This target is integration host factor subunit beta, from bacteria, a protein best known for helping to bend DNA.

Target sequence: MTKADIVELIAEKTGFTAKDVKVVVEEFLDEIKDCLREDSHLEIRGFGTFKVKNHKARKARNPKTNEEVFVPSKKKAFFKVSRELNNALN

The starting design is a 94-residue minibinder built mostly from helices.

Starting design: DEEEEDQAVRFLTRVARRAFRRLRRESEDGSSDDAIAERVARILGAIWYLLYVLLFDDSDADEERVERIMRRAMRPFGPDAVRAVDELFRSLRQ

Predicted complex (target, then binder):
């Protein structure tokens, strides 16, 4: 199910235009991103937890030239399923 | 627990506030603030309900908790927004 599919479904259920529905969907997704950027962690009860983990900056070697290169620190997003959702699956 | 529910309420309230401001700015039909808030409540409530229902894929979903969280999130937008949440969830229970 894509973002566009979700927008169409909600427009059908609510009777509002796809344009208005898209705005709300986009702000929903943007708020998730902003929460992760600020707090590294967002928990939605009954659903799960979005987490950000930091990967340290490090030095590596270019295998072709054998020269040292710098790999900057990087953040990665992870999603952890809640106990409630996990129980529903089993 | 209550802390997890409060976090969901704050998340949804922030989404609603952002969506309200954007819809108000982009609206060209002269909609009142109350009408825009009702629009946000119905759309965001549908997103919240679908997210919860899709993840559990059965009739055991705690719909009362889902509705309560959404109602709490829209409370700052006035009684019309809260009523829109109630009407949405009533229609979804059919």
């Amino acid at each position: 199910m894509t973002k566009a599919d979700i927008v169409e479904l909600i427009a059908e259920k609510t009777g509002f235009t796809a344009k208005d529905v898209k705005v709300v969907v986009e702000e929903f997704l943007d708020e998730i991103k902003d929460c992760l950027r600020e707090d590294s962690h967002l928990e939605i009860r009954g659903f799960g937890t979005f987490k950000v983990k930091n990967h340290k900056a490090r030095k590596a070697r270019n295998p072709k030239t054998n020269e040292e290169v710098f790999v900057p620190s990087k953040k990665k997003a992870f999603f952890k399923v809640s106990r409630e959702l996990n129980n529903a699956l089993n | 627990d209550e802390e997890e529910e409060d976090q969901a309420v704050r998340f949804l309230t922030r989404v609603a506030r952002r969506a309200f401001r954007r819809l108000r700015r982009e609206s060209e039909d002269g909609s009142s603030d109350d009408a825009i808030a009702e629009r946000v409540a119905r759309i965001l409530g549908a997103i919240w309900y679908l997210l919860y229902v899709l993840l559990f894929d059965d009739s055991d979903a705690d719909e009362e908790r889902v509705e309560r969280i959404m109602r709490r999130a829209m409370r700052p937008f006035g009684p019309d927004a809260v009523r829109a949440v109630d009407e949405l969830f009533r229609s979804l229970r059919q």

Its first two helices do most of the work. On helix 1, the binder's F11 and V15 sit against the target's F28 and E31, while R14, R18 and R22 form salt bridges with a run of target acids that includes E26, E27, E31 and D34. On helix 2, I43, L44 and I47 cover a greasy strip around the target's V24 and F28, and R39 pairs with D20. Nearby, L51, L55 and F56 reach F47, L85 and A88 of the target. Every structure and outcome here is computed by a prediction model; none has been measured at the bench.

## Trial 1: R14V/R18H/E26Q/I47M

Three mutations fall on helix 1 and one on helix 2. In the binder, R14 pairs with the target's E31, R18 with E27, D30, E31 and D34, and E26 just reaches K19 and V23. I47 fills in against I10, V24, V25 and F28. Can the interface spare this much charge?

Result: the mutant ranks about level with the starting design, which remains the best design so far. V14 still rests on E31 and H18 on E27, but their salt bridges are gone, as is one from the binder's E4 to R45. M47 keeps most of its greasy contacts. Perhaps those charge pairs add little to the prediction, though four mutations together cannot settle it.

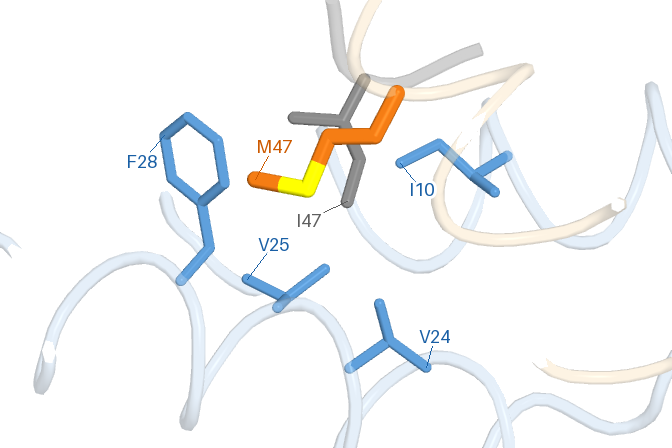
I47M with the target's I10, V24, V25 and F28; the old side chain is gray, the new one orange and the target's residues blue. In every panel, a dashed line is a polar contact in that particular model; only those that persist from model to model count as bonds in the text.

## Trial 2: Y52T

Y52 lies near the end of helix 2, where it only grazes the target's R45 and G46. What happens when this large aromatic becomes a small, polar threonine?

Result: this single mutation is expected to help, and the mutant becomes the best design so far. T52 makes only light contact with I44 and R45, but the binder's neighboring L51 now also meets F28. A smaller residue at 52 may leave the greasy contacts around it more freedom to settle.

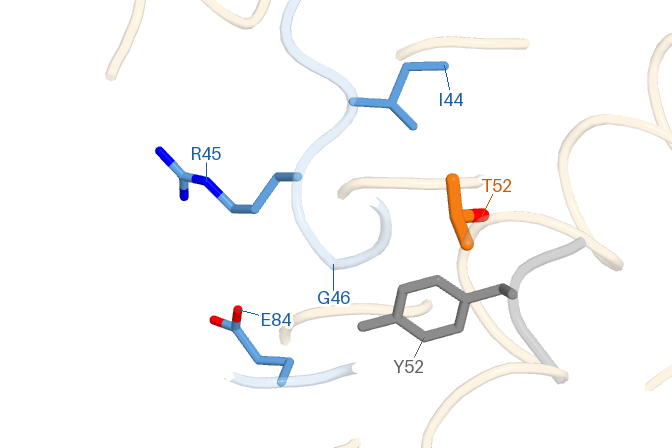
Y52T beside the target's I44, R45, G46 and E84.

## Trial 3: E4R/R18K/I47M/L55V

E4, at the start of helix 1, lies against the target's E43 and pairs with R45. R18 pairs with four acids, I47 covers I10, V24, V25 and F28, and L55, in the loop after helix 2, touches F47. Does reversing the charge at 4 suit this edge, alongside three conservative swaps?

Result: the mutant is a poorer predicted binder than the best design so far, and is dropped. R4 now pairs with E43 but gives up R45, K18 keeps E31 and D34, and M47 and V55 hold their old contacts. Trading one charge pair for another may gain nothing at position 4, but the mutations were not separated.

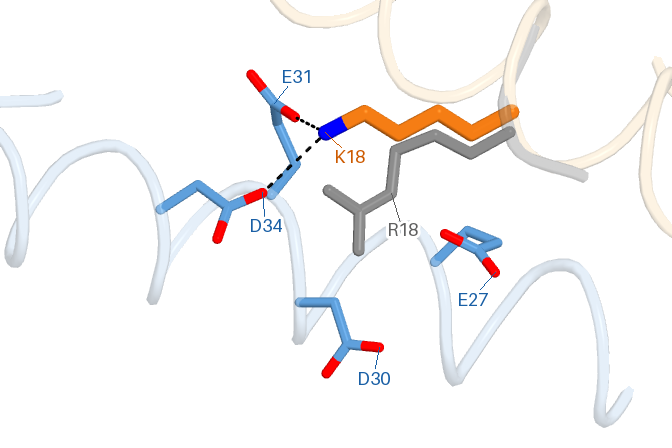
R18K facing the target's E27, D30, E31 and D34.

## Trial 4: F56R

F56 sits in the loop after helix 2, against the target's G46 and E84. Does this spot need an aromatic ring, or will a long, charged side chain do?

Result: there is no real change in the ranking, so the best design so far keeps its phenylalanine. R56 touches the same two residues. Arginine is long enough to replace the ring's contacts, which may be why the swap costs nothing.

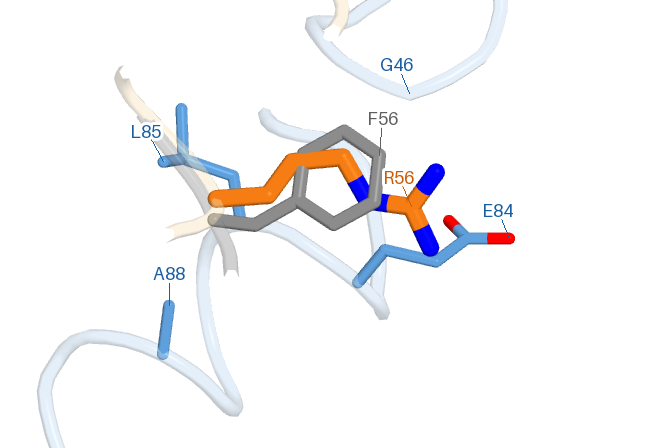
F56R near the target's G46, E84, L85 and A88.

## Trial 5: R18K/V66A

R18 faces the target's acidic patch of E27, D30, E31 and D34. V66, on helix 3, has no lasting contact with the target. Is lysine as good as arginine at 18?

Result: the mutant comes out roughly even with the best design so far and is not carried forward. K18 still rests on E27 and pairs with D30, E31 and D34, while A66 stays clear of the target. Keeping the positive charge probably preserves most of what matters at 18.

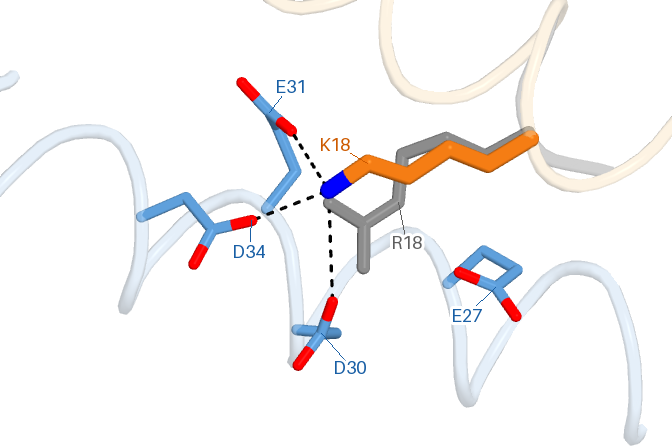
R18K and the acidic target residues E27, D30, E31 and D34.

## Trial 6: E26Q

E26, near the end of helix 1, lies at the fringe of the interface, close to the target's K19 and V23. Does its negative charge matter?

Result: the ranking hardly moves, and the best design so far stands. Q26 has the same slight contact with K19 and V23. A charge at the fringe, with no salt bridge seen, may simply carry little weight.

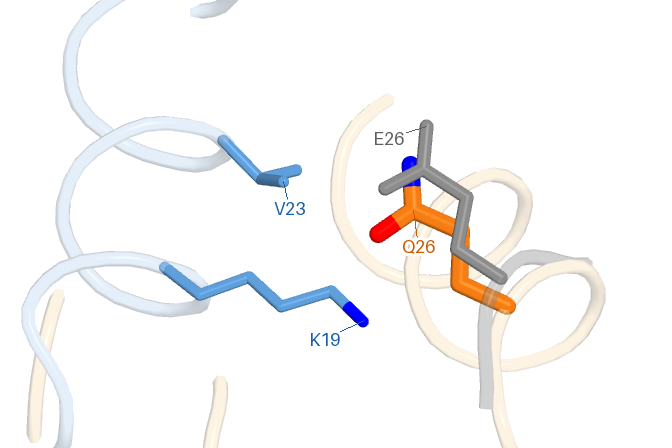
E26Q with the target's K19 and V23.

## Trial 7: R18K/L23E/A46G

R18 pairs with the acidic patch, L23 on helix 1 lies against the target's D20 and V23, and A46 on helix 2 skims I10 and T14. Will the interface accept an acid at 23, next to another acid?

Result: the mutant ranks about the same as the best design so far, which is kept. K18 holds its salt bridges and G46 loses its faint contact. E23 stays against D20 and V23 despite the matching charge on D20. The expected repulsion doesn't show in the ranking, and the contacts don't say why.

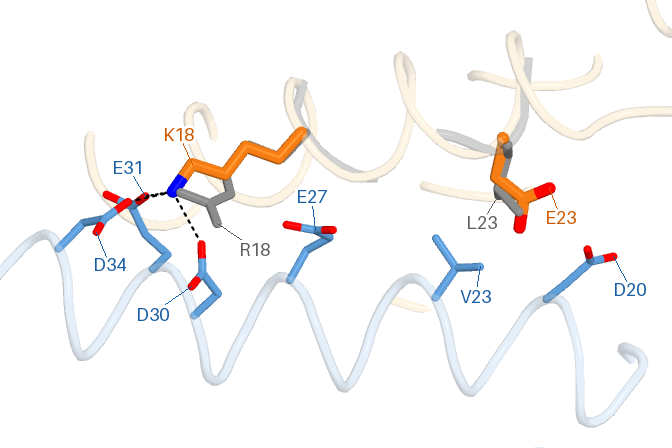
R18K and L23E with the target's D20, V23, E27, D30, E31 and D34.

## Trial 8: R18K/A19I/R22N

These three mutations sit close together on helix 1. R18 pairs with the acidic patch, A19 nestles against the target's V24 and E27, and R22 lies on V23 and pairs with E26 and E27. Is there room for a bulkier residue at 19, and can 22 lose its charge?

Result: the mutant ranks far worse, and the best design so far is unchanged. The model no longer places any of the three residues reliably, so there are no new contacts to read. R18K was tolerated in two earlier mutants, so suspicion falls on the added bulk at 19, the lost charge at 22, or both.

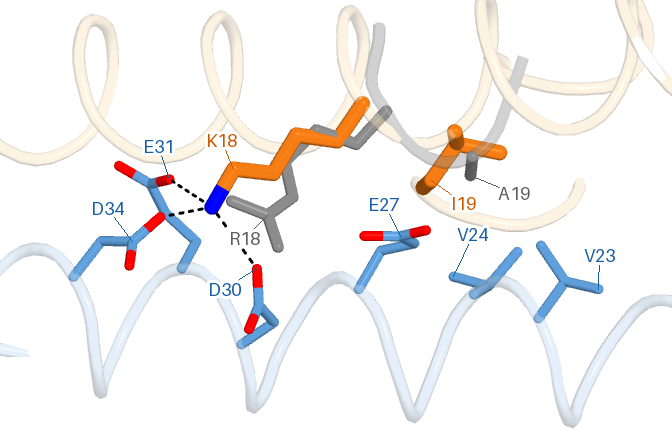
R18K and A19I with the target's V23, V24, E27, D30, E31 and D34.

## Trial 9: D1S/V40A/L55G

D1, at the very start of the chain, comes only faintly near the target's R45. V40, on helix 2, has no lasting contact, and L55 in the loop lies on F47. Is that leucine's contact worth having?

Result: the mutant is a better predicted binder and becomes the best design so far. Yet none of the three new residues holds a contact with the target, and the binder's F56 lets go of E84. The contacts don't explain the gain, and it can't be assigned to one mutation.

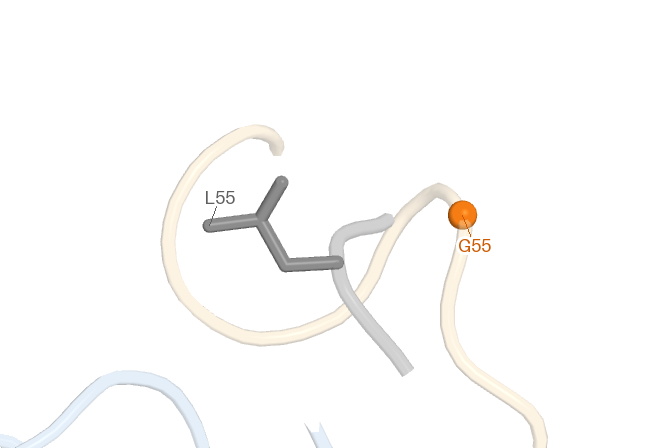
L55G, with the old binder laid onto the new pose and no target residue close enough to be drawn.

## Trial 10: L50R/L88I

L50, on helix 2, lies against the target's K13. L88, on helix 4, has no lasting contact. Would a positive charge at 50 be a mistake beside a lysine?

Result: the mutant ranks better, and both mutations are carried forward. R50 ends up near K13, charge facing like charge, and I88 still makes no lasting contact. Nothing in these contacts accounts for the improvement.

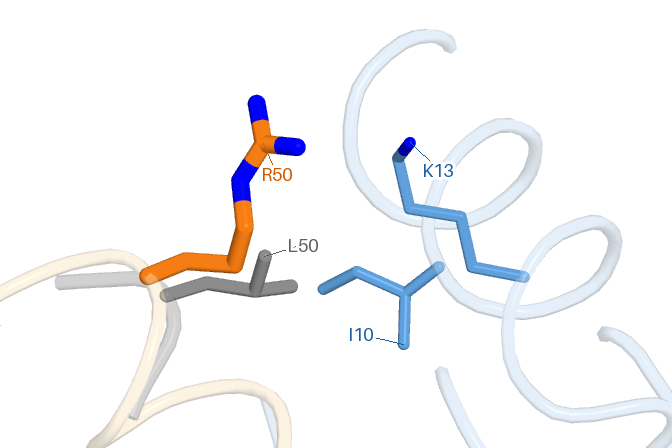
L50R near the target's I10 and K13.

## Trial 11: E26Q/R42G/F56R/S91R

E26 grazes the target's K19 and V23, R42 on helix 2 lies on F16, and F56 now rests on A88. S91, on helix 4, has no lasting contact. What do two mutations seen before do in this company?

Result: together they are expected to help, and the mutant is the new best design so far. Q26 settles against K19, G42 keeps only a trace of F16, and R56 loses its contact. R91 forms a hydrogen bond to the backbone of T14, which the binder's I88 now touches too. E26Q and F56R each changed little alone in an earlier background, so the new reach of R91 may matter, but R42G was not separated from it.

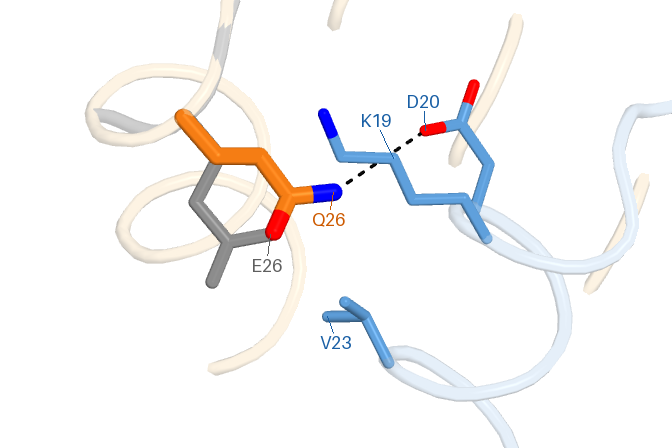
E26Q with the target's K19, D20 and V23.

## Trial 12: D62S

D62 lies on helix 3, away from the target. Does removing a charge there have any effect?

Result: the mutant ranks on a par with the best design so far, which is retained. S62 has no lasting contact either, so a flat outcome is unsurprising.

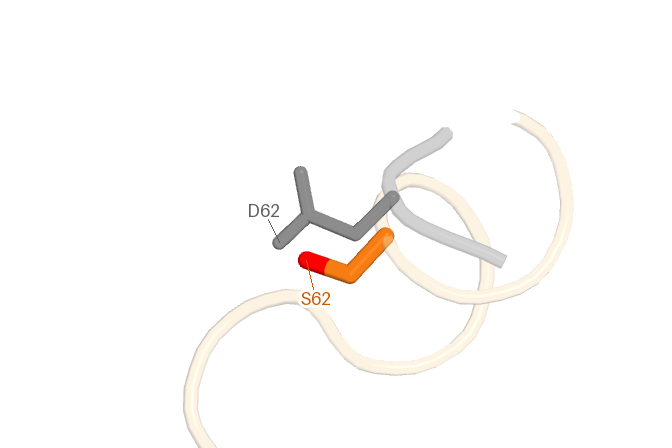
D62S, with no target residue close enough to be drawn.

## Trial 13: Q7V/A19L/R56K/R65K

On helix 1, Q7 lies on the target's L42 and hydrogen-bonds to the backbone of H41, while A19 sits against V24 and E27. R56 has no lasting contact, and R65 on helix 3 lies on R45. Can 19 take a leucine while 7 turns greasy?

Result: the mutant is a far poorer predicted binder, and the best design so far holds. V7 loses both of its contacts. L19 adds V23 to its own, but the binder's V15, L23 and Q26 each lose one nearby. The extra bulk at 19 may be disturbing its neighbors, though the loss at 7 could also be responsible.

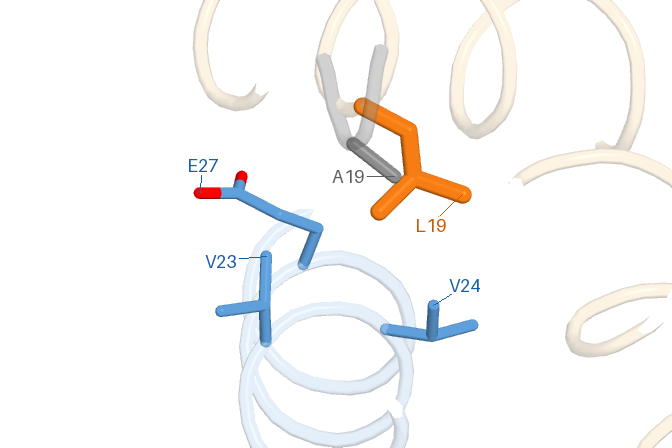
A19L with the target's V23, V24 and E27.

## Trial 14: L51I

L51, on helix 2, lies in a greasy patch formed by the target's F28, I44 and F47. Does the shape of the side chain matter if its size and character stay the same?

Result: the ranking is essentially unchanged, and L51 stays. I51 keeps F28 and F47 but gives up I44, while the binder's R50 and R56 pick up L9 and E84. One branched greasy side chain seems to stand in for another here.

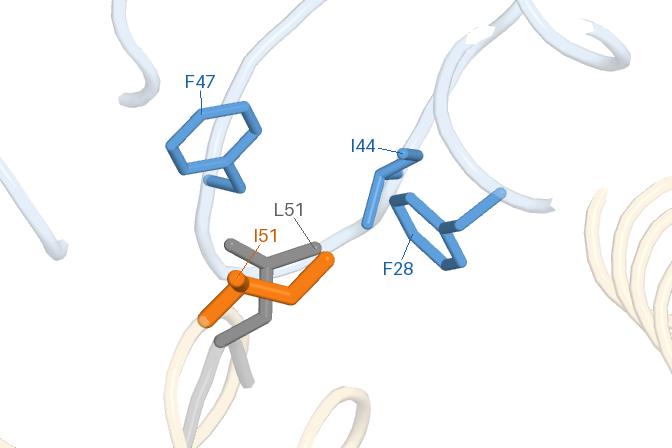
L51I with the target's F28, I44 and F47.

## Trial 15: I69T

I69, on helix 3, has no lasting contact with the target. Does it matter if it becomes polar?

Result: the mutant and the best design so far are close to equal, and the mutation is not adopted. T69 doesn't reach the target either, which fits the lack of effect.

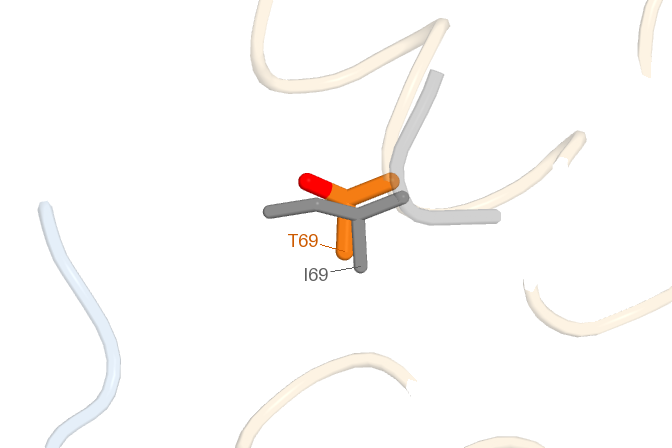
I69T, with no target residue close enough to be drawn.

## Trial 16: E4D/L12I/I43G/L51F

E4 lies on the target's E43, L12 on helix 1 grazes F28, I43 on helix 2 covers F16, D20, V21 and V24, and L51 meets F28, I44 and F47. Could a larger ring at 51 make up for an emptied position 43?

Result: the mutant ranks worse and is set aside. F51 keeps all three contacts and I12 its slight one, but G43 retains only traces of F16 and V24, D4 sits near E43 with matching charge, and the binder's L44 loses F28. Lost greasy cover at 43 is a likely contributor, though not an isolated one.

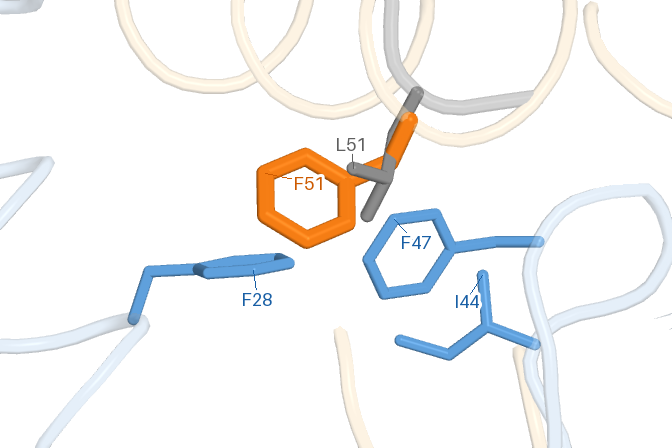
L51F with the target's F28, I44 and F47.

## The design that leads

The best design overall is the mutant from trial 11, which carries the mutations of trials 2, 9, 10 and 11. It ranks far better than the starting design, and its predicted interface is confident.

Final design: SEEEEDQAVRFLTRVARRAFRRLRRQSEDGSSDDAIAERAAGILGAIWYRLTVLGRDDSDADEERVERIMRRAMRPFGPDAVRAVDEIFRRLRQ

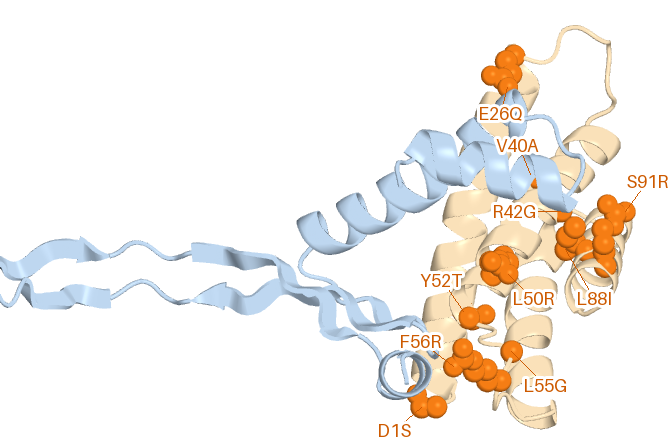
The whole final complex, with the target in pale blue, the binder in pale orange and the side chains that differ from the start as orange spheres.

## What this target wants from a binder

The predictions favor a greasy core facing the target's V24, F28, I44 and F47. F11, V15, I43, L44, I47 and L51 supply it. Leucine and isoleucine serve equally well at 51, and emptying 43 is best avoided, although glycine there was tried only in company. Methionine at 47 appeared in one level mutant and one poorer one, so it remains open.

Around that core, the target's acids suit positive side chains. At 18, lysine can replace arginine, and even histidine appeared in a mutant that held level, so no single salt bridge looks essential. R22 is worth keeping, since its only replacement came in a mutant that fell far behind. R39 pairs with D20 and was never tested.

Position 19 seems to want a small residue: isoleucine and leucine both appeared in mutants that ranked far worse, though never alone. Q7 and E4 are also safer kept, with the same caution.

At the edges, the predictions favor less grease. Threonine at 52 helped by itself, while glycine at 55 and arginine at 50 and 91 arrived in groups that improved. Of these, only R91 gains a clear contact, with the backbone of T14.